User: This site on a DUF306 domain-containing protein from Bacteroides pyogenes mixes charged arginines and glutamates with greasy methionines and an exposed strand edge. How can a 63-residue minibinder satisfy them all?

Target: MKNKKMMFGLVFSLLLLSSCKNTKNTVTMSELKGEWNIVEVNRQEVSANPLPFIGFDTEEKRIYGNSGCNRIMGGFRLSNKNDKIELEEIAGTMMACPDMELETNVLKALSEASRIRHGDEEDEIILSDKSGNPVILLKKKTHE

Starting binder: GEFSEEYLKELMKPGADPEEIMRYVRENFGDVFSEKSLKAIKEHIEKHPDDGIVVPVKPRKKQ

Predicted structure:
């Protein structure tokens, strides 16, 4: 004799799939508002001091900040339905800076940004290119 | 109009005349920037007169 050890099968195959109708994981205009340090470019940590940054003026739909030591400015559009962002008509100053490779990498990444999502922390936002590759990690400034 | 390299170098210096910078921007980049963007550039130059000229970061769709 042996066996018969019946195990209790646990059965919670549930149908909680009804909760997938909301896209509440998108970045809202209210969350985007303000100033964000650029802490990674193309998944590589930025080791500048001060860090480059981008600010979002959500009332005027404008961006401002710097790519290192040069100032940048432009417009933006945020689509909350599609997790898309478009940085528009970006302009910047032309000063010679100590780290021109950083300047170039930041500007190229900003020009490639087309998608936006939350990062792993509450104060983080990821900008990605059209293929979904992260190009910029933003971390909210504590305050200036 | 066209501007010589010497003229552009003057506009790149800190403290260049904001009206000259805006004329250069409109004449050379007016087809890149909307009027809304041109107004924002003008406001920047007036607020930061020591920054010198502002130019487009190359638009990605012209690649």

Expert: It has to match charges and hydrogen bonds while covering the nonpolar surface. All structures and binding effects here are computational predictions, with no experimental measurements behind them. Each design is compared with the parent sequence, the best one so far.

User: Binder A40 grazes target R62, while binder V57 pairs backbones with target I90 and touches I90, A91 and L107. What's the likely effect of A40N+V57I?

Expert: Likely a large gain in binding, and this becomes the parent sequence. N40 hydrogen-bonds and packs with target R62, and I57 keeps valine's contacts. Binder I41, E43 and H48 gain interactions with target M73, R62 and R71, respectively. The helix carrying N40 may sit better, though neither substitution can be credited alone.

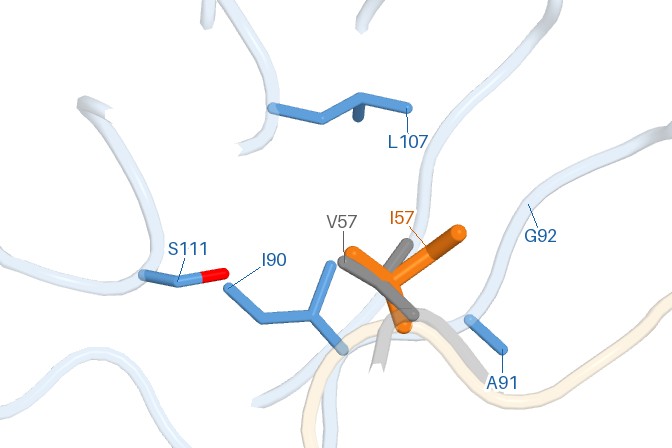
V57I near target I90, A91 and L107, with the old side chain gray, the new one orange and target residues blue. Here and below, any dashes link polar atoms that lie close in one sampled model; only those that persist from model to model count as bonds in the text.

User: Binder N40 hydrogen-bonds to target R62 and rests against it. Does N40S sacrifice binding strength?

Expert: Yes, predicted strength is sacrificed. Serine keeps the hydrogen bond but loses the packing, and binder H48 loses its hydrogen bond to target R71. Serine is probably too small to cover R62.

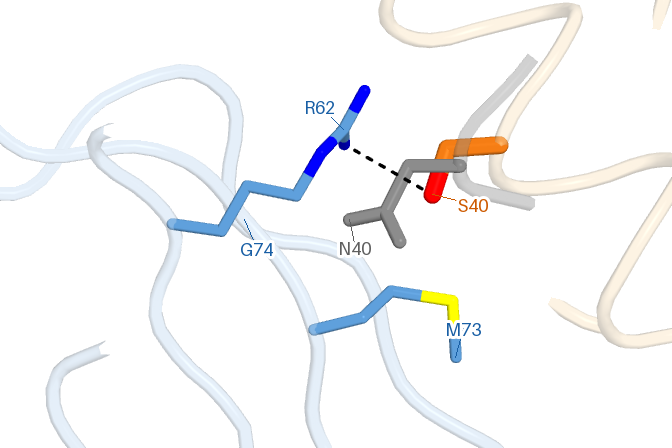
N40S near target R62, M73 and G74.

User: Binder V32 only brushes target E89. Can I order V32S without worrying about losing binding?

Expert: Yes, binding is predicted to improve, and V32S joins the parent sequence. Serine also just brushes E89, so the contacts don't explain the gain.

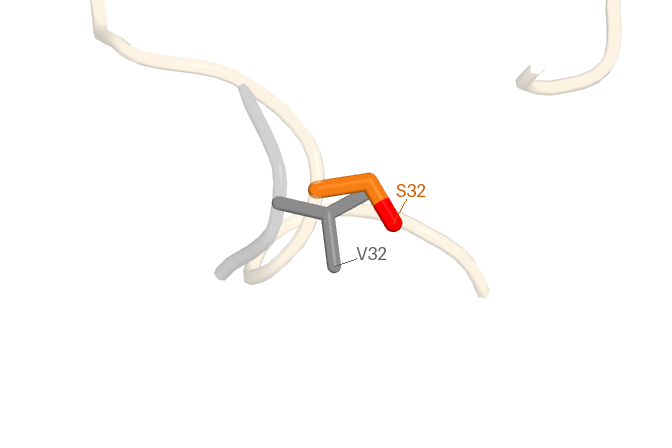
V32S, with no target residue close enough to draw.

User: Binder K58 pairs backbones with target E89 and I90, hydrogen-bonds to the L87 backbone, and touches I90 and S111. What's the likely effect of K58L?

Expert: Likely a loss in binding. Leucine keeps the pairing and packing, and binder V54 gains contact with target T93, but the bond to L87 disappears. The missing lysine amine is the probable cause.

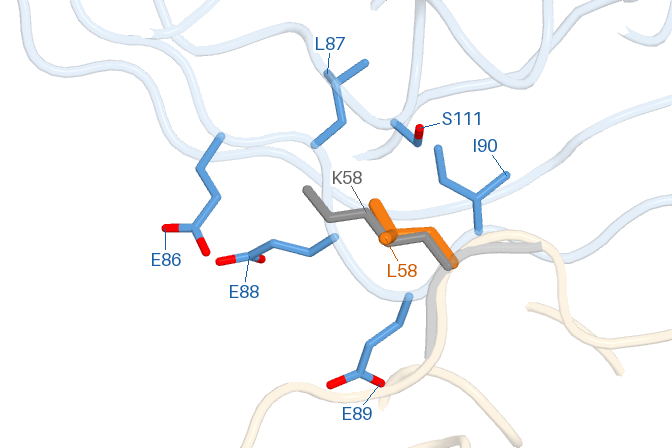
K58L near target L87, E89, I90 and S111.

User: Binder I57 lies against target I90, A91 and L107, next to the lysine that bonds to target L87. Does I57V+K58L sacrifice binding strength?

Expert: Yes, modelled strength drops. Valine keeps isoleucine's contacts, while leucine touches L87 without hydrogen-bonding to it. Since K58L alone also fares worse, it could account for this loss.

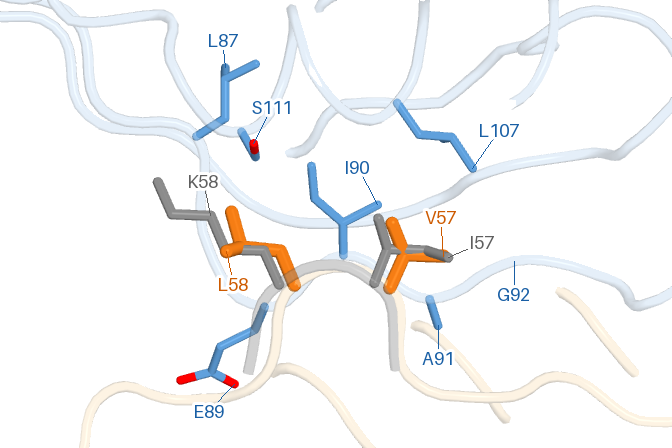
I57V+K58L near target L87, I90, A91 and L107.

User: Binder K36 hydrogen-bonds to the backbone of target E60. Can I order K36D without losing binding?

Expert: Yes, binding is expected to hold steady, though the parent sequence keeps K36. Aspartate gives up that bond and skims target R62, while binder K58 gains a bond to the target S111 backbone. The E60 contact appears dispensable.

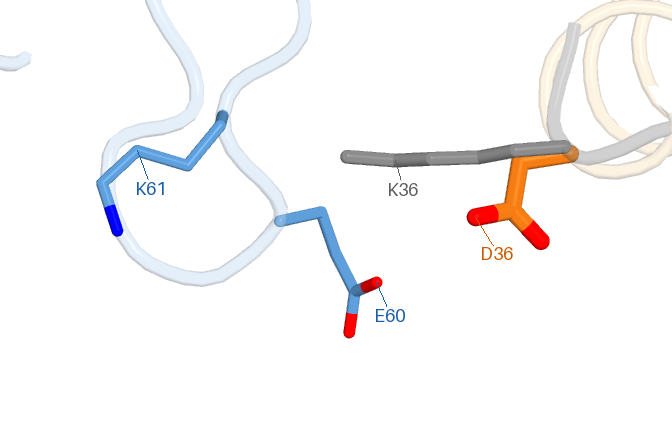
K36D near target E60 and K61.

User: Binder F33 rests on target E89 and A91. Binder D51 forms a salt bridge with target R71 and touches T93. What's the likely effect of F33L+D51P?

Expert: Likely a large loss in binding. The binder cannot be placed reliably, so its new contacts are unknown. Losing the aromatic ring, losing the charge or constraining the loop could each contribute.

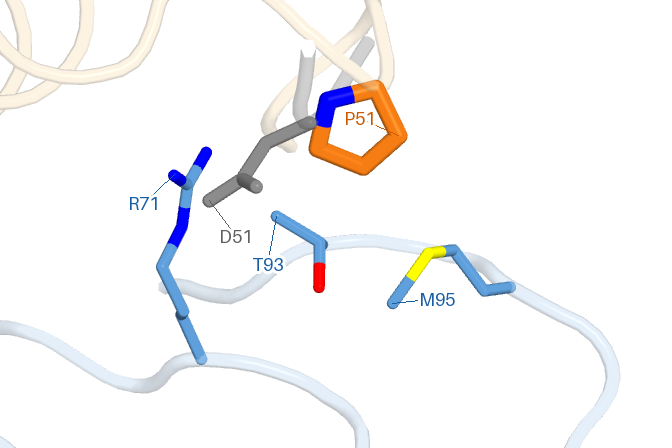
D51P near target R71, T93 and M95.

User: Binder I53 leans on target M94. Does I53L sacrifice binding strength?

Expert: No, predicted strength is preserved, and the parent sequence stays. Leucine only grazes target G92, T93 and M94, suggesting that close packing here matters little.

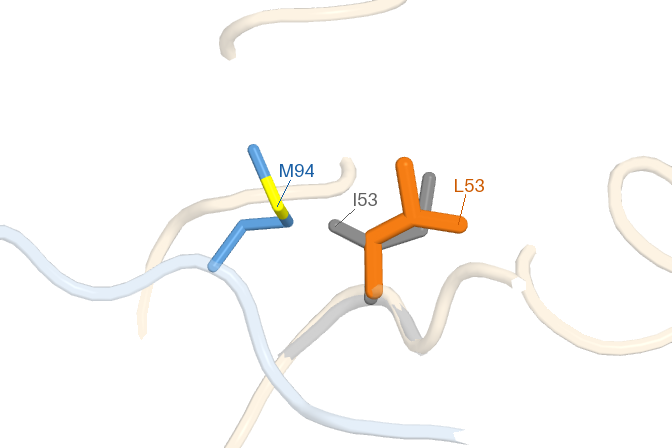
I53L near target M94.

User: Binder S34 hydrogen-bonds to target E89 through both backbone and side chain, and binder V54 covers target M73 and A91. Can I order S34N+V54R without worrying?

Expert: No, predicted binding drops sharply, and no dependable bound arrangement emerges. Arginine may crowd a nonpolar patch, or asparagine may spoil the fit to E89, but this design cannot separate the two.

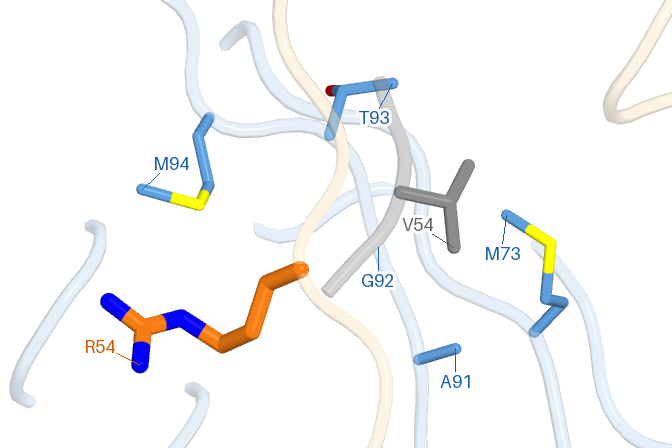
V54R near target M73, A91 and T93.

User: Back at binder I53, which contacts target M94, what's the likely effect of I53P?

Expert: Likely a gain in binding, and I53P enters the parent sequence. Proline only skims target G92, T93 and M94. However, binder L8 now reaches M94 and binder V54 reaches T93, while binder K58 leaves target S111. Leucine makes similarly light contact without a gain, so proline probably helps by shaping the loop.

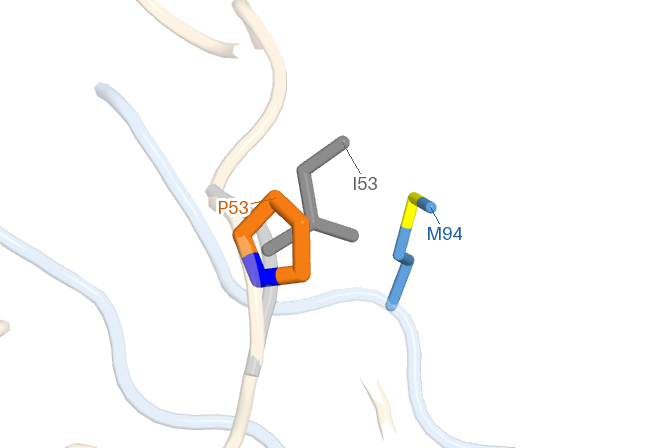
I53P near target M94.

User: Binder P59 grazes target E89, and binder R60 lies against it. Does P59H+R60K sacrifice binding strength?

Expert: Yes, a great deal of predicted strength is lost. H59 settles on E89, while K60 merely brushes target E86 and S111. Binder K58 loses its salt bridge to target E86 and its hydrogen bonds to the L87 and E89 backbones, suggesting that this end of the strand is dislodged.

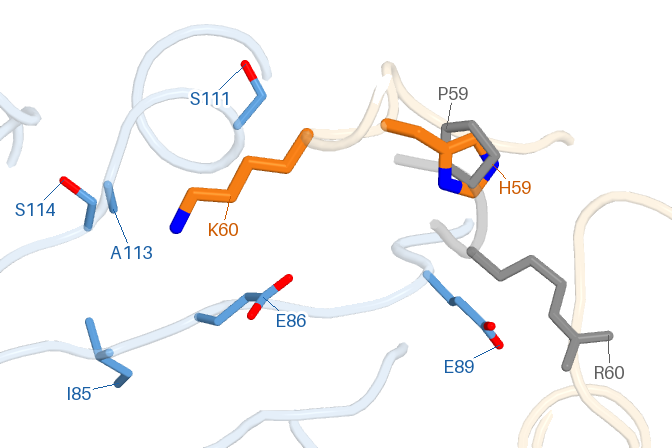
P59H+R60K near target E86, E89 and S111, with the old binder laid onto the new pose.

User: Binder L8 touches target M94. Can I order L8F without losing binding?

Expert: Yes, computed binding holds steady, and the parent sequence keeps L8. Phenylalanine still meets M94, but binder M12 loses that contact and binder V54 leaves target T93. The larger ring seems to offer no net benefit.

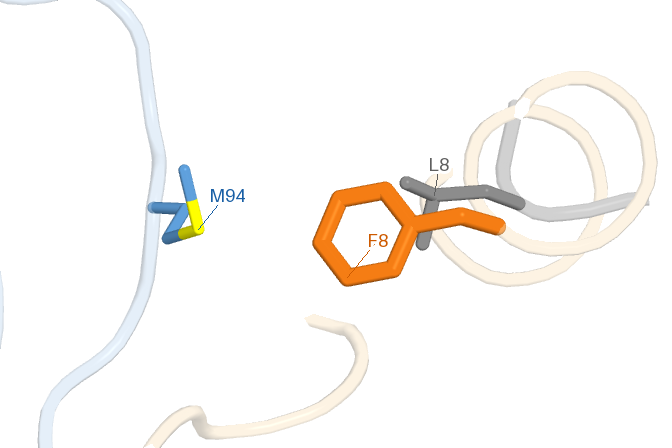
L8F near target M94.

User: Binder D51 pairs its charge with target R71 and touches T93, while binder P59 skims target E89. What's the likely effect of D51A+P59T?

Expert: Likely a large loss in binding. A51 loses the salt bridge and hardly reaches T93, and T59 still skims E89. Binder L8 and V54 lose target M94 and T93, respectively, and binder K58 loses its backbone bond to E89. Either the missing charge or the missing proline could be responsible.

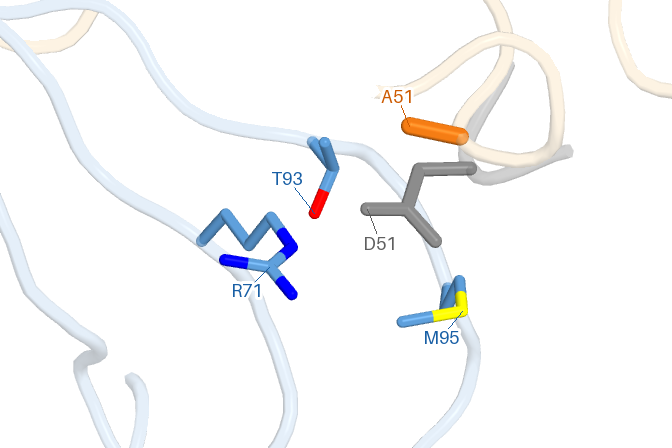
D51A near target R71, T93 and M95.

User: Binder N40 packs and hydrogen-bonds with target R62. Does N40E sacrifice binding strength?

Expert: Yes, predicted strength falls. E40 keeps the packing and forms a salt bridge with R62, which also gains a hydrogen bond from binder S37. But binder E43 loses its own bridge to R62, and binder I41 and V54 leave target M73. Glutamate may compete with E43 and shift the helix, whereas neutral asparagine complements it.

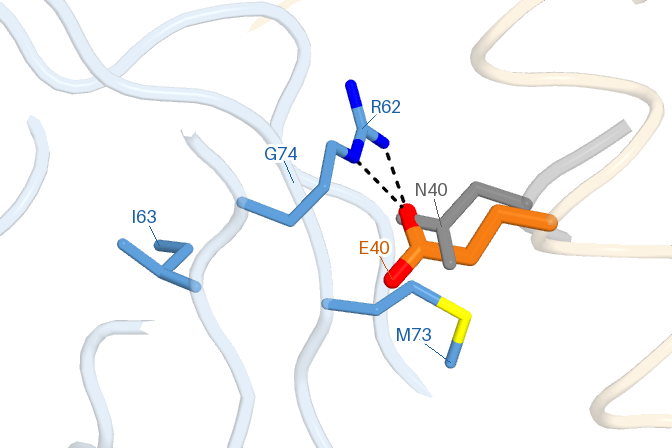
N40E near target R62, M73 and G74.

User: Binder F33 covers target E89 and A91, and binder I41 covers target M73 and A91. Can I order F33V+I41A without worrying?

Expert: No, binding is expected to fall steeply, and the binder's position becomes uncertain. Shrinking both side chains probably leaves a gap over A91 or weakens the binder's own core, though their separate effects are unknown.

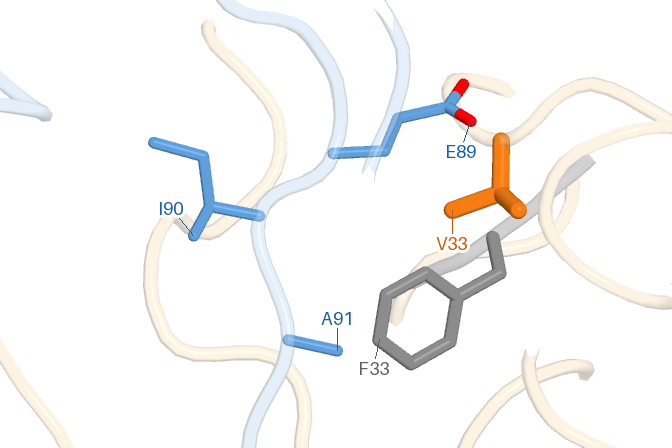
F33V near target E89, I90 and A91.

User: Binder R60 rests against target E89. What's the likely effect of R60K alone?

Expert: Likely no real change in binding, so the parent sequence stays. Lysine keeps the E89 contact. This points to P59H, alone or in combination, as the trouble in P59H+R60K.

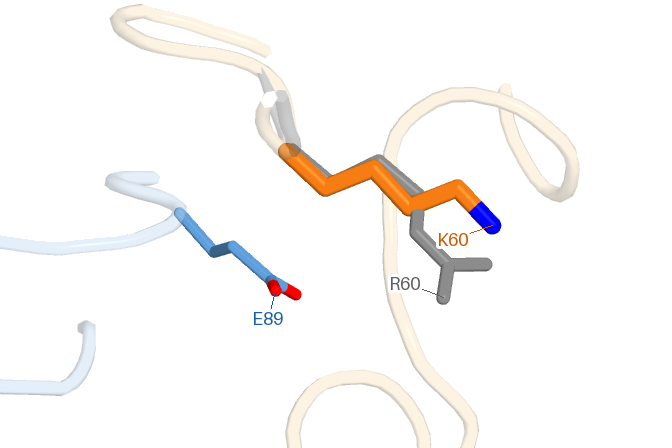
R60K near target E89.

User: Binder V55 pairs backbones with target G92 and touches M94. Binder I57 pairs with target I90 and touches I90, A91 and L107. Does V55K+I57R sacrifice binding strength?

Expert: No, modelled strength is preserved, and neither substitution is carried forward. All those contacts persist, and R57 adds a hydrogen bond to the target T93 backbone. Backbone pairing can survive a change of side chain, and the long carbon stems probably supply the packing.

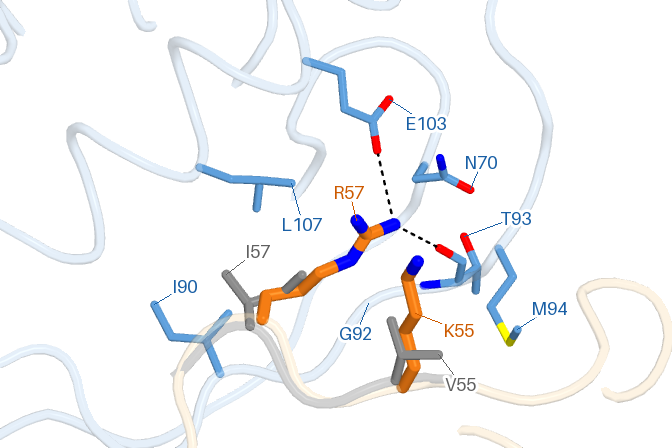
V55K+I57R near target I90, G92, T93, M94 and L107.

User: Which design is best overall?

Expert: The one carrying V32S+A40N+I53P+V57I, which is predicted to bind far better than the start, with a confidently modelled interface.

Its sequence: GEFSEEYLKELMKPGADPEEIMRYVRENFGDSFSEKSLKNIKEHIEKHPDDGPVVPIKPRKKQ

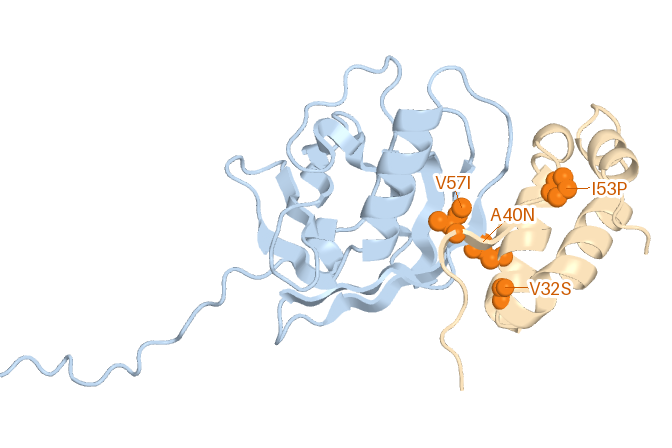
The final complex, with the target pale blue, the binder pale orange and the side chains of V32S+A40N+I53P+V57I as orange spheres.

User: What does this target want from a binder?

Expert: The predictions favor a binder strand whose positions 55, 57 and 58 pair with the backbone of target G92, I90 and E89. Positions 55 and 57 accept branched nonpolar or long basic side chains. Position 58 prefers lysine to leucine, probably because its amine reaches target E86 and L87.

Beside that strand, they favor nonpolar binder F33, I41 and V54 over the patch formed by target M73 and A91. Polar partners surround it: binder S34 and S37 for target E89, neutral binder N40 with acidic E43 for target R62, and binder D51 for target R71. Binder S32 and P53 help despite little direct contact.

The predictions argue against serine or glutamate at binder position 40. They also caution against shrinking F33 and I41, putting arginine at 54, or replacing S34, D51 or P59 in the binder, although that evidence comes only from paired substitutions.